The target is a tetratricopeptide repeat protein from Bdelloidea.

Target sequence: MGEHSKALLSLEKALEIIQKNHPSNHPLLANSYNNIGLVYDDMEEYSKALSCFEHALDIWQRALPPTHPDIKDVKKNIEIIKEKIITNS

Starting nanobody, numbered sequentially along the chain: QVQLQESGGGLVQAGGSLRLSCAASGTIDSITGMGWYRQAPGKQREWVAGILRSGFALYADFVKGRFTISRDNAKNTVFLQMNSLKPEDTAVYYCNRDGFLGVITDGPWGKGTQVTVSS

In silico complex, binder last:
């Protein structure tokens, strides 16, 4: 199992634990989606990375103030990924 | 432990549609992610799509909007709606738990359901 596959498996197991103990829109799930997005970015799977970052942002915007660092950081990740999608098309 | 059984395959002409089902015996509430995989003769098994209990879904690039994964938590069932089918989609299709992100780590695998797309 490669390094990315180990990371994705670990993140899927973390998602399982969080979803068993929290509502499906809990902010802790957004951390998981953001981290999955970063792994997909490193794998150059940019469309999947974007989907994950956008899902994380949707959750955090409903739960956190707009100035929260997590919102700022995931918005930056989205912009970077959109640039990569354009550059690699 | 949850037991999964695939159904809904068949023979269809190119451009046609099929809807696959993955029925769980036991409680699907203990399974947060589910995925569909496929294996053509002489090829390695590959991930097709995955879905979380929340409904959030991811797809392999080759799907290109043609397939939709969904789930009905009340019926403990996950579906794969396959539209615009091509001969290269011919394979045995499998569902499995922990398949949201497509890592092939768990067994056992079921018998699957055969999809055959004729030109």
């Amino acid at each position: 199992m490669g390094e990315h596959s180990k990371a994705l498996l670990s993140l899927e197991k973390a998602l399982e634990i969080i979803q068993k103990n929290h509502p499906s829109n809990h902010p802790l799930l957004a951390n998981s989606y953001n981290n999955i997005g970063l792994v997909y970015d490193d794998m150059e799977e940019y469309s999947k990375a974007l989907s994950c970052f956008e899902h994380a942002l949707d959750i955090w915007q409903r739960a956190l103030p707009p100035t929260h660092p997590d919102i700022k950081d995931v918005k930056k990740n989205i912009e970077i990924i959109k640039e990569k999608i354009i550059t690699n098309s | 432990q949850v037991q999964l059984q695939e159904s809904g395959g068949g023979l269809v002409q190119a451009g046609g549609s099929l809807r696959l089902s993955c029925a769980a015996s036991g409680t699907i509430d203990s399974i947060t992610g589910m995925g569909w995989y496929r294996q053509a003769p002489g090829k390695q098994r590959e991930w097709v799509a995955g879905i979380l209990r929340s409904g959030f879904a991811l797809y392999a690039d080759f799907v290109k909007g043609r397939f939709t994964i969904s789930r009905d938590n009340a019926k403990n069932t996950v579906f794969l709606q396959m539209n615009s089918l091509k001969p290269e989609d011919t394979a045995v299709y499998y569902c499995n738990r922990d398949g949201f992100l497509g890592v092939i780590t768990d067994g056992p695998w079921g018998k699957g359901t055969q999809v055959t797309v004729s030109s």

Every structure and binding verdict here comes from computation, and none from experiment.

## Mutant 1: positions 30, 32 and 53

The binder changes S to Y at position 30 and T to K at position 32 in CDR1, and R to Y at position 53 in CDR2. Its predicted affinity for the target decreases.

Binder T32 originally rests against target E16, which S30 only grazes, while R53 has no steady partner. Lysine might seem a good match for glutamate, but the mutant cannot be placed reliably on the target, so no such pairing can be assessed. The starting design remains the running best.

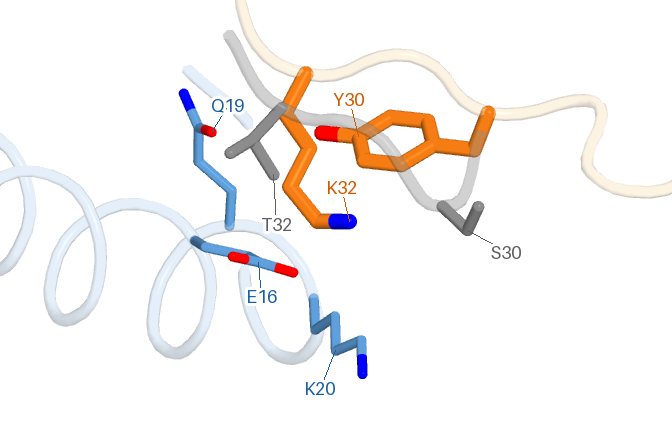
T to K at position 32 and S to Y at position 30 are shown near target E16, Q19 and K20, with old side chains gray, new ones orange and target residues blue. Throughout, dashed lines are the polar contacts of just the one model drawn; some don't hold up in repeat predictions, and the text doesn't count them.

## Mutant 2: positions 31 and 101

The mutations are I to T at position 31 in CDR1 and L to A at position 101 in CDR3. With both included, the binder is predicted to outbind the running best by a wide margin.

Binder T31 meets target K20, where isoleucine had no steady contact. Binder L101 lay against target L8, E12, I36 and Y40; alanine keeps L8 and makes backbone hydrogen bonds to E12 and Y40. The binder's G99 backbone also bonds to target E12. A smaller side chain may let CDR3 settle closer, though neither mutation is tested alone. Both carry forward in the new running best.

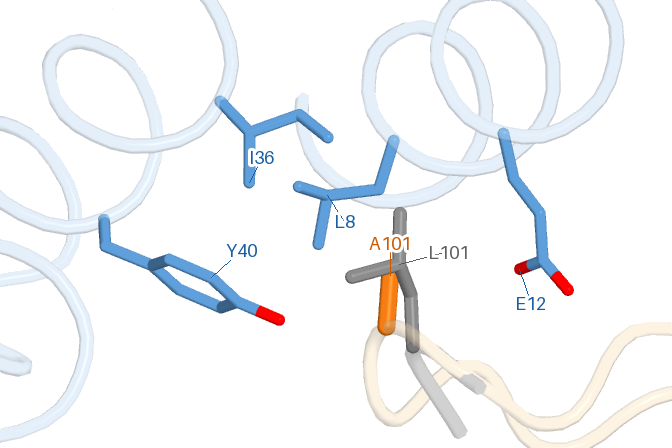
L to A at position 101 is shown with target L8, E12, I36 and Y40.

## Mutant 3: positions 58, 100 and 101

Changing L to F at position 58, F to I at position 100 and A to I at position 101 seems to hurt predicted binding severely.

In the running best, binder L58 in CDR2 lies against target Y40 and C52, while binder F100 and A101 hydrogen-bond to target E12 through their backbones. The mutant has no dependable placement. Isoleucine branches close to the backbone and could disturb those bonds, but the mutations cannot be separated.

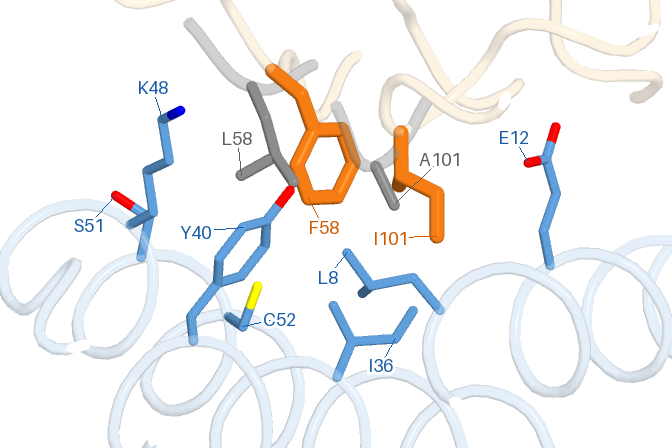
A to I at position 101 and L to F at position 58 are shown with target L8, E12, I36, Y40 and C52.

## Mutant 4: positions 56, 98 and 99

This mutant changes F to L at position 56, D to G at position 98 and G to L at position 99. Its predicted affinity falls sharply.

Binder F56 in CDR2 covers target Y33, S51, C52 and H55, and binder D98 in CDR3 forms a salt bridge with target K13. The mutations remove that ring and that charge, and add bulk where G99 approaches target E12. Any could explain why no convincing complex emerges.

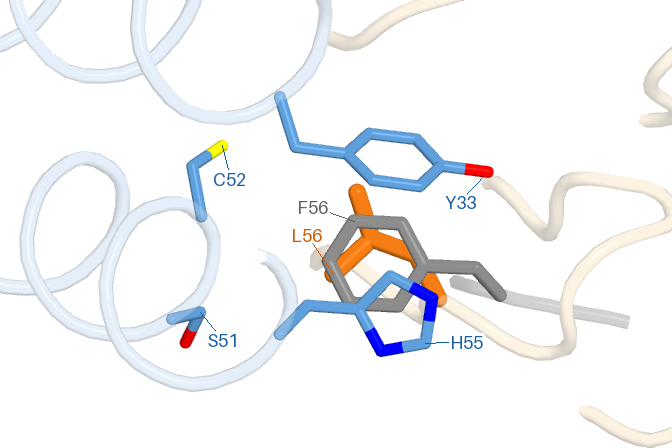
F to L at position 56 is shown with target Y33, S51, C52 and H55.

## Mutant 5: positions 31, 58 and 103

With T to Y at position 31, L to M at position 58 and V to Y at position 103, the binder is expected to underperform the running best badly.

Binder Y31 adds target Q19 to its K20 contact, and M58 adds target K48. In CDR3, however, V103 touched target M1, S5, L8 and L9, whereas tyrosine keeps only L9. Binder G99 also loses its bond to target E12. The ring may be too large for valine's site.

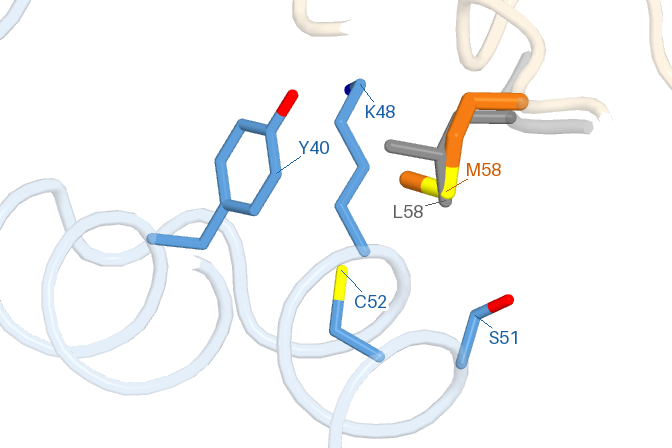
L to M at position 58 is shown with target Y40, K48, S51 and C52.

## Mutant 6: positions 56, 59 and 100

Together, F to W at position 56, Y to A at position 59 and F to L at position 100 seem very harmful to modelled binding.

Binder W56 meets the same target residues as phenylalanine, A59 loses a marginal contact with target K48, and L100 stays against target E12. The backbone bond to target Y40 moves from binder A101 to L100. Binder L58 leaves target C52, and framework D61 loses a salt bridge with target K48. These shifts suggest poorer seating without identifying the cause.

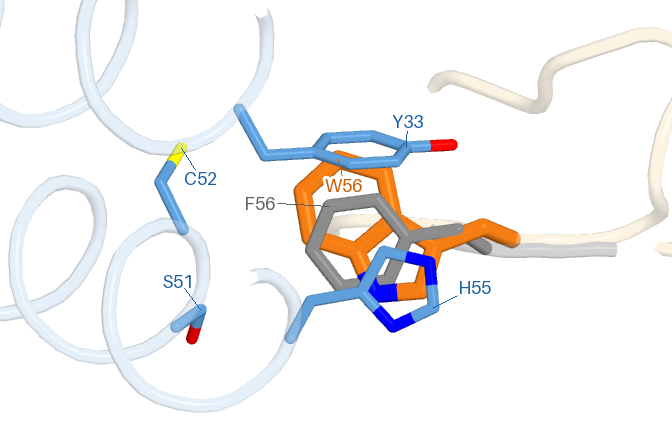
F to W at position 56 is shown with target Y33, S51, C52 and H55.

## Mutant 7: positions 29 and 32

CDR1 changes D to N at position 29 and T to S at position 32. Computed affinity decreases steeply.

Binder D29 forms a salt bridge with target K20, despite lying near the like-charged E16, and binder T32 hydrogen-bonds to that glutamate. Asparagine removes the charge, and serine removes a methyl group that may orient the hydroxyl. Conservative as these mutations look, the binding position becomes uncertain.

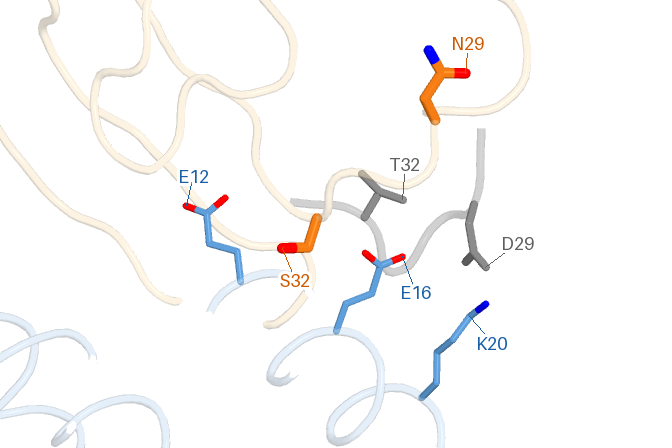
T to S at position 32 and D to N at position 29 are shown with target E12, E16 and K20.

## Mutant 8: positions 30 and 52

Carrying S to T at position 30 and L to F at position 52, the binder is predicted to fall far short of the running best.

Binder S30 has no steady partner, while L52 in CDR2 leans on target Y33. An aromatic ring is chemically reasonable beside tyrosine, yet no trustworthy arrangement is found. The old contacts do not explain the loss.

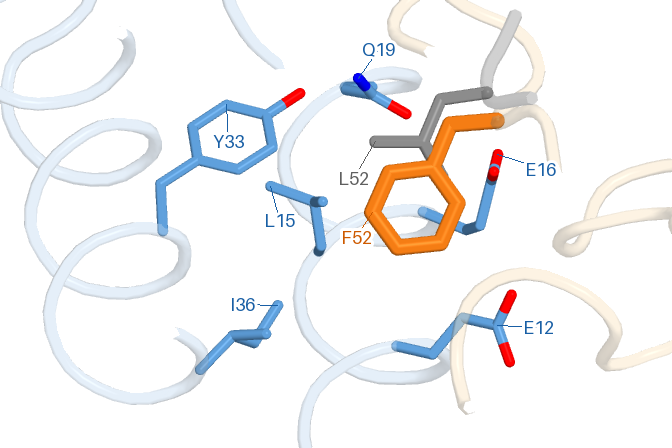
L to F at position 52 is shown with target L15, E16, Q19 and Y33.

## Mutant 9: positions 56 and 100

The pairing of F to S at position 56 with F to I at position 100 appears to damage predicted binding greatly.

Both binder rings are lost, one from the patch around target Y33 and H55 and one from beside target E12. Serine is too small and polar to replace a broad nonpolar surface, which may contribute to the lack of a settled complex.

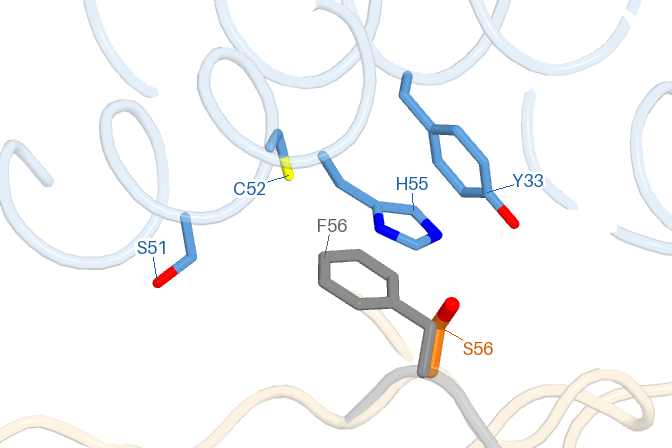
F to S at position 56, laid onto the earlier design's pose, is shown with target Y33, S51, C52 and H55.

## Mutant 10: positions 59 and 98

The binder changes Y to R at position 59 and D to Y at position 98. Its predicted affinity drops.

Binder R59, like tyrosine, merely brushes target K48. Binder Y98 escapes aspartate's repulsion from target E12 and E16, lies along L9, E12, K13 and E16, and hydrogen-bonds to E16. Binder R97 also pairs with that glutamate. These gains apparently fail to offset the lost salt bridge to target K13 and the lost contact between binder T31 and target K20.

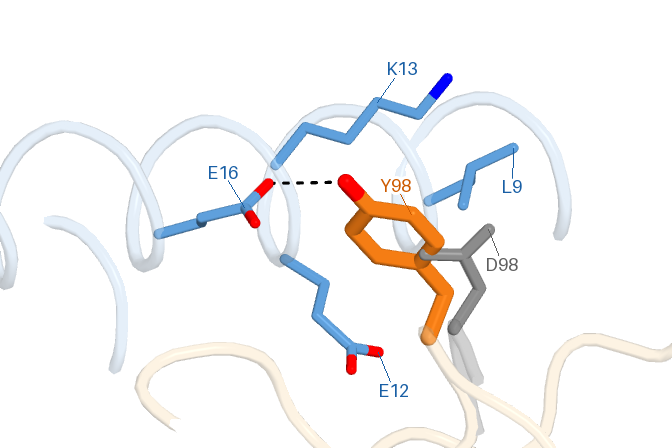
D to Y at position 98 is shown with target L9, E12, K13 and E16.

## Mutant 11: positions 52 and 101

As long as L to N at position 52 and A to P at position 101 are included, the binder is expected to underperform the running best.

It adopts a different pose. Binder N52 leaves target Y33 and hydrogen-bonds to target D41 and the L38 backbone. Binder P101 touches target L11 in place of L8, E12 and Y40. Proline has no backbone NH to donate, which may help dislodge CDR3.

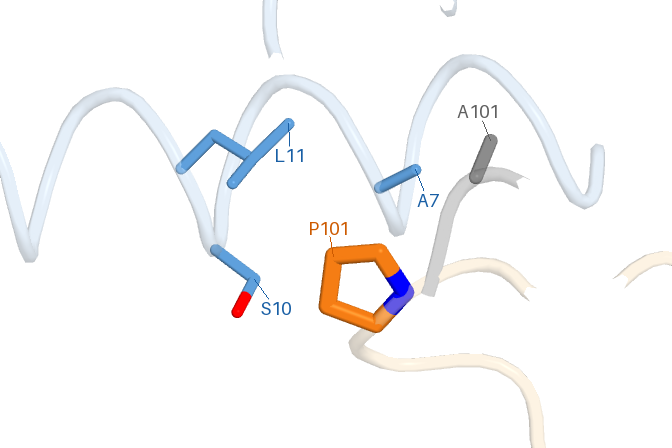
A to P at position 101, with the old binder laid onto the new pose, is shown with target A7, S10 and L11.

## Mutant 12: positions 29 and 58

Changing D to A at position 29 and L to A at position 58 seems to weaken modelled binding drastically.

Alanine can neither form binder D29's salt bridge with target K20 nor match binder L58's reach toward target Y40 and C52. The complex is left undefined. As in mutant 7, losing the charge at 29 accompanies a large decline, but again alongside another mutation.

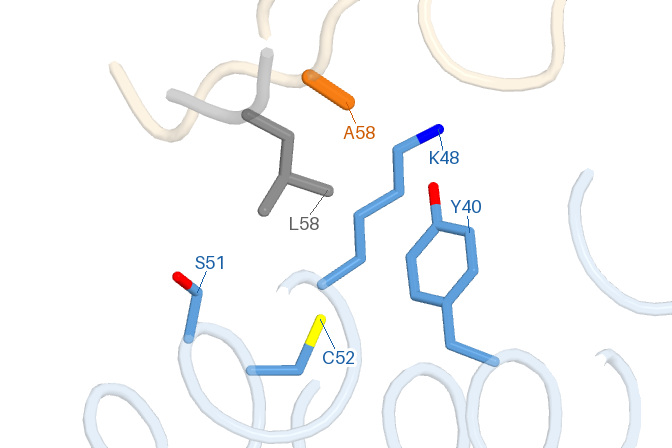
L to A at position 58 is shown with target Y40, K48, S51 and C52.

## Mutant 13: positions 52 and 103

This mutant changes L to F at position 52 and V to F at position 103. Its computed affinity is much lower.

Rings replace the binder leucine beside target Y33 and the valine beside target M1, S5, L8 and L9, and no credible placement results. Crowding at 103 would agree with mutant 5, although F52 is also shared with mutant 8.

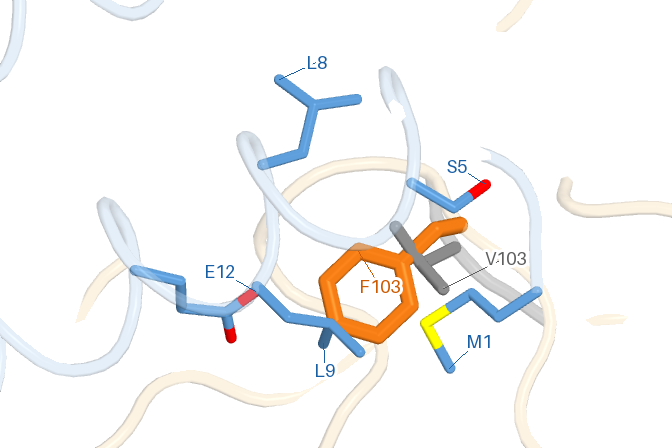
V to F at position 103, laid onto the earlier design's pose, is shown with target M1, S5, L8 and L9.

## Mutant 14: positions 54 and 99

With S to F at position 54 and G to V at position 99, the binder is predicted to trail the running best by a long way.

Binder S54 in CDR2 only skims target Q19, S24 and Y33, while the G99 backbone bonds to target E12. The mutant's position is unresolved. Glycine may permit a turn that valine here, and leucine in mutant 4, cannot easily adopt.

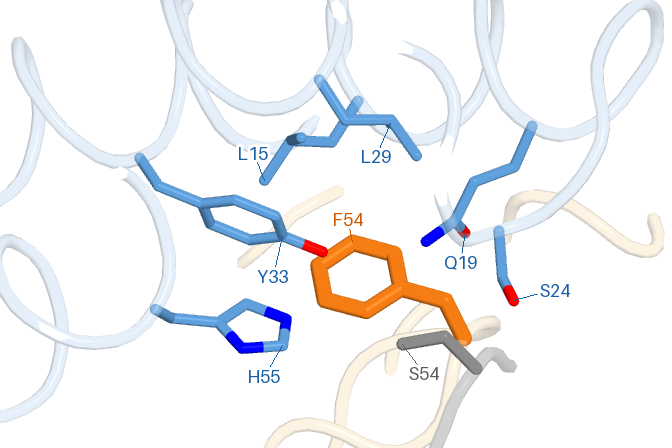
S to F at position 54, laid onto the earlier design's pose, is shown with target Q19, S24, L29 and Y33.

## Mutant 15: positions 31, 52 and 101

Combining T to Y at position 31, L to F at position 52 and A to L at position 101 seems to help predicted binding greatly.

Binder Y31 spans target Q19 and K20, and F52 moves from target Y33 to L15, E16 and Q19. The restored L101 contacts target L8, E12 and I36 while keeping the backbone bond to Y40. Binder F100 now reaches target L15 and Y33, and the G33 backbone bonds to target E16, although the T32 hydrogen bond and D61 salt bridge are lost.

The larger side chains may fill the interface cooperatively. Y31 and F52 each appeared in poorer mutants, so their value seems to depend on their companions. All three mutations carry forward in the new running best.

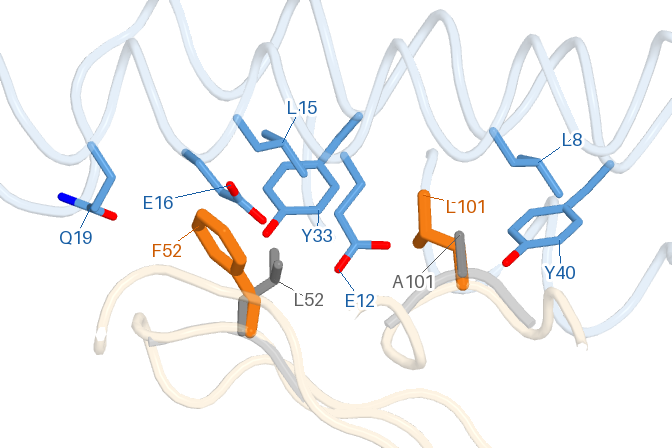
A to L at position 101 and L to F at position 52 are shown with target L8, E12, L15, E16, Q19 and Y40.

## Mutant 16: positions 33, 101 and 103

The binder changes G to W at position 33, L to G at position 101 and V to Y at position 103. Predicted affinity decreases greatly.

The pose shifts. Binder W33 loses glycine's backbone bonds to target E12 and E16, G101 trades leucine's contacts for a backbone bond to target S5, and Y103 reaches only target M1. Binder D29 and Y31 both leave target K20. Added bulk and the missing leucine plausibly unseat the loops together.

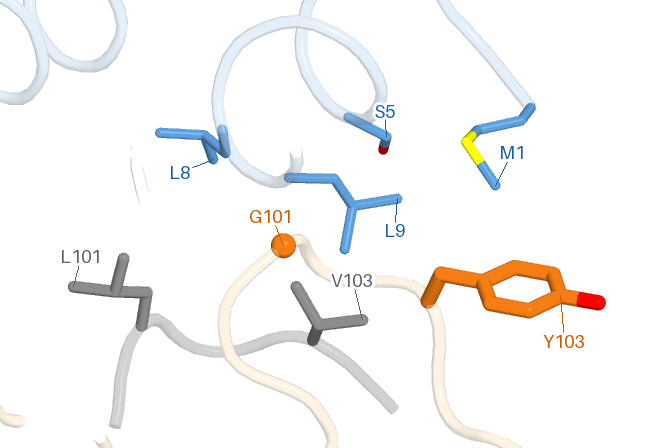
L to G at position 101 and V to Y at position 103, with the old binder laid onto the new pose, are shown with target M1, S5, L8 and L9.

## Mutant 17: positions 56 and 100

Given F to G at position 56 and F to Y at position 100, the binder is expected to perform far below the running best.

Glycine leaves nothing to cover target Y33, S51, C52 and H55. Tyrosine adds a hydroxyl where binder F100 fits among target E12, L15 and Y33. Either could be costly, and no reliable complex is available to distinguish them.

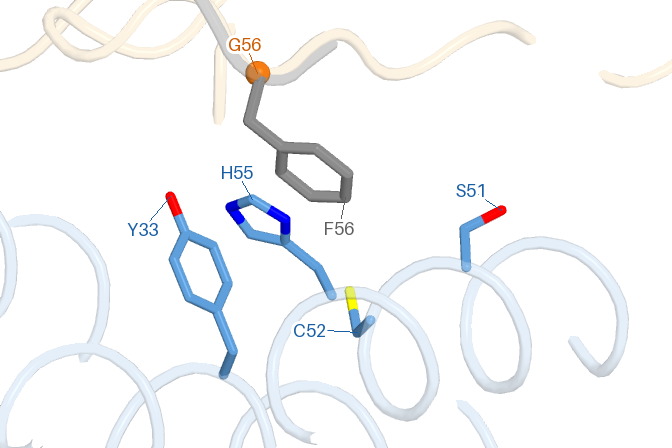
F to G at position 56, laid onto the earlier design's pose, is shown with target Y33, S51, C52 and H55.

## Mutant 18: positions 54 and 100

Together, S to F at position 54 and F to N at position 100 seem to hurt computed binding substantially.

Binder F54 turns serine's glancing contacts into packing against target Q19, S24 and L29. Binder N100 hydrogen-bonds to target E12 but gives up L15 and Y33, while binder F52 slips from target E16 and Q19 toward Y33. New contacts at the edge apparently do not repay losses at the centre.

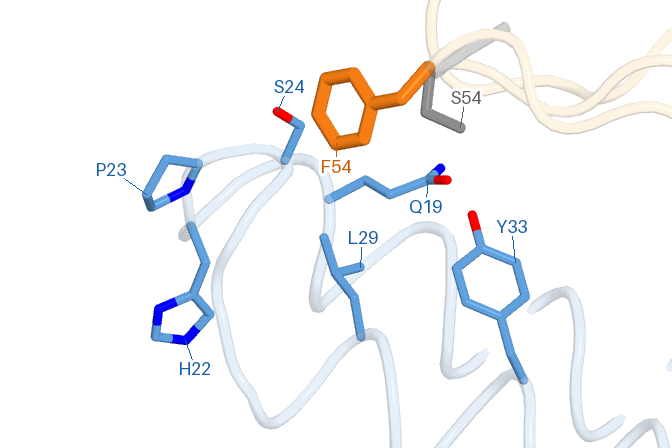
S to F at position 54 is shown with target Q19, S24, L29 and Y33.

## Mutant 19: positions 32 and 52

The mutations are T to V at position 32 and F to Y at position 52. Predicted affinity falls heavily.

Binder T32 loses a hydroxyl at the fringe of target E16, and F52 gains one beside target L15, E16 and Q19. Burying that group without a partner could be costly, but the mutant cannot be positioned with confidence, so the cause stays open.

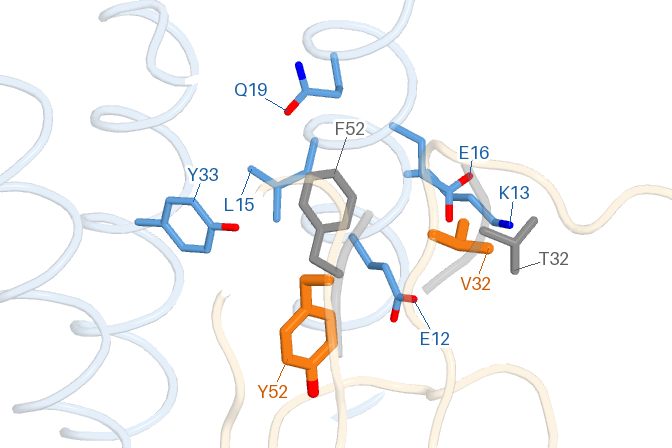
F to Y at position 52 and T to V at position 32, laid onto the earlier design's pose, are shown with target L15, E16 and Q19.

## What the target favors

Mutant 15 is the best design overall, with a confidently modelled interface and far better predicted binding than the start. Its net mutations are I to Y at position 31 and L to F at position 52.

Final sequence: QVQLQESGGGLVQAGGSLRLSCAASGTIDSYTGMGWYRQAPGKQREWVAGIFRSGFALYADFVKGRFTISRDNAKNTVFLQMNSLKPEDTAVYYCNRDGFLGVITDGPWGKGTQVTVSS

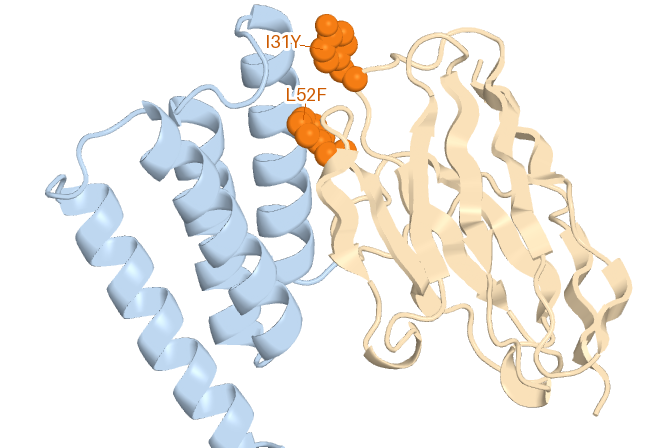
The whole final complex is shown with the target pale blue, the binder pale orange and side chains that differ from the start as orange spheres.

The predictions favor nonpolar side chains fitted to the target's helices. Binder F52 and F100 flank target L15, F56 covers target Y33 and H55, L58 meets target Y40 and C52, and Y31 spans target Q19 and K20. In CDR3, compact V103 suits target L8 and L9. Position 101 accepts alanine or leucine, depending on the other mutations, with its backbone bonded to target Y40.

Around this core, they favor aspartates at binder positions 29 and 98, opposite target K20 and K13, and glycines at 33 and 99, where the backbone can approach the target's glutamates. Since every mutant combines mutations, these preferences are inferences. The predictions discourage replacing either glycine with a bulky residue, putting a ring at 103, removing the aspartates, or exchanging phenylalanine at 56 or 100, even for another aromatic residue.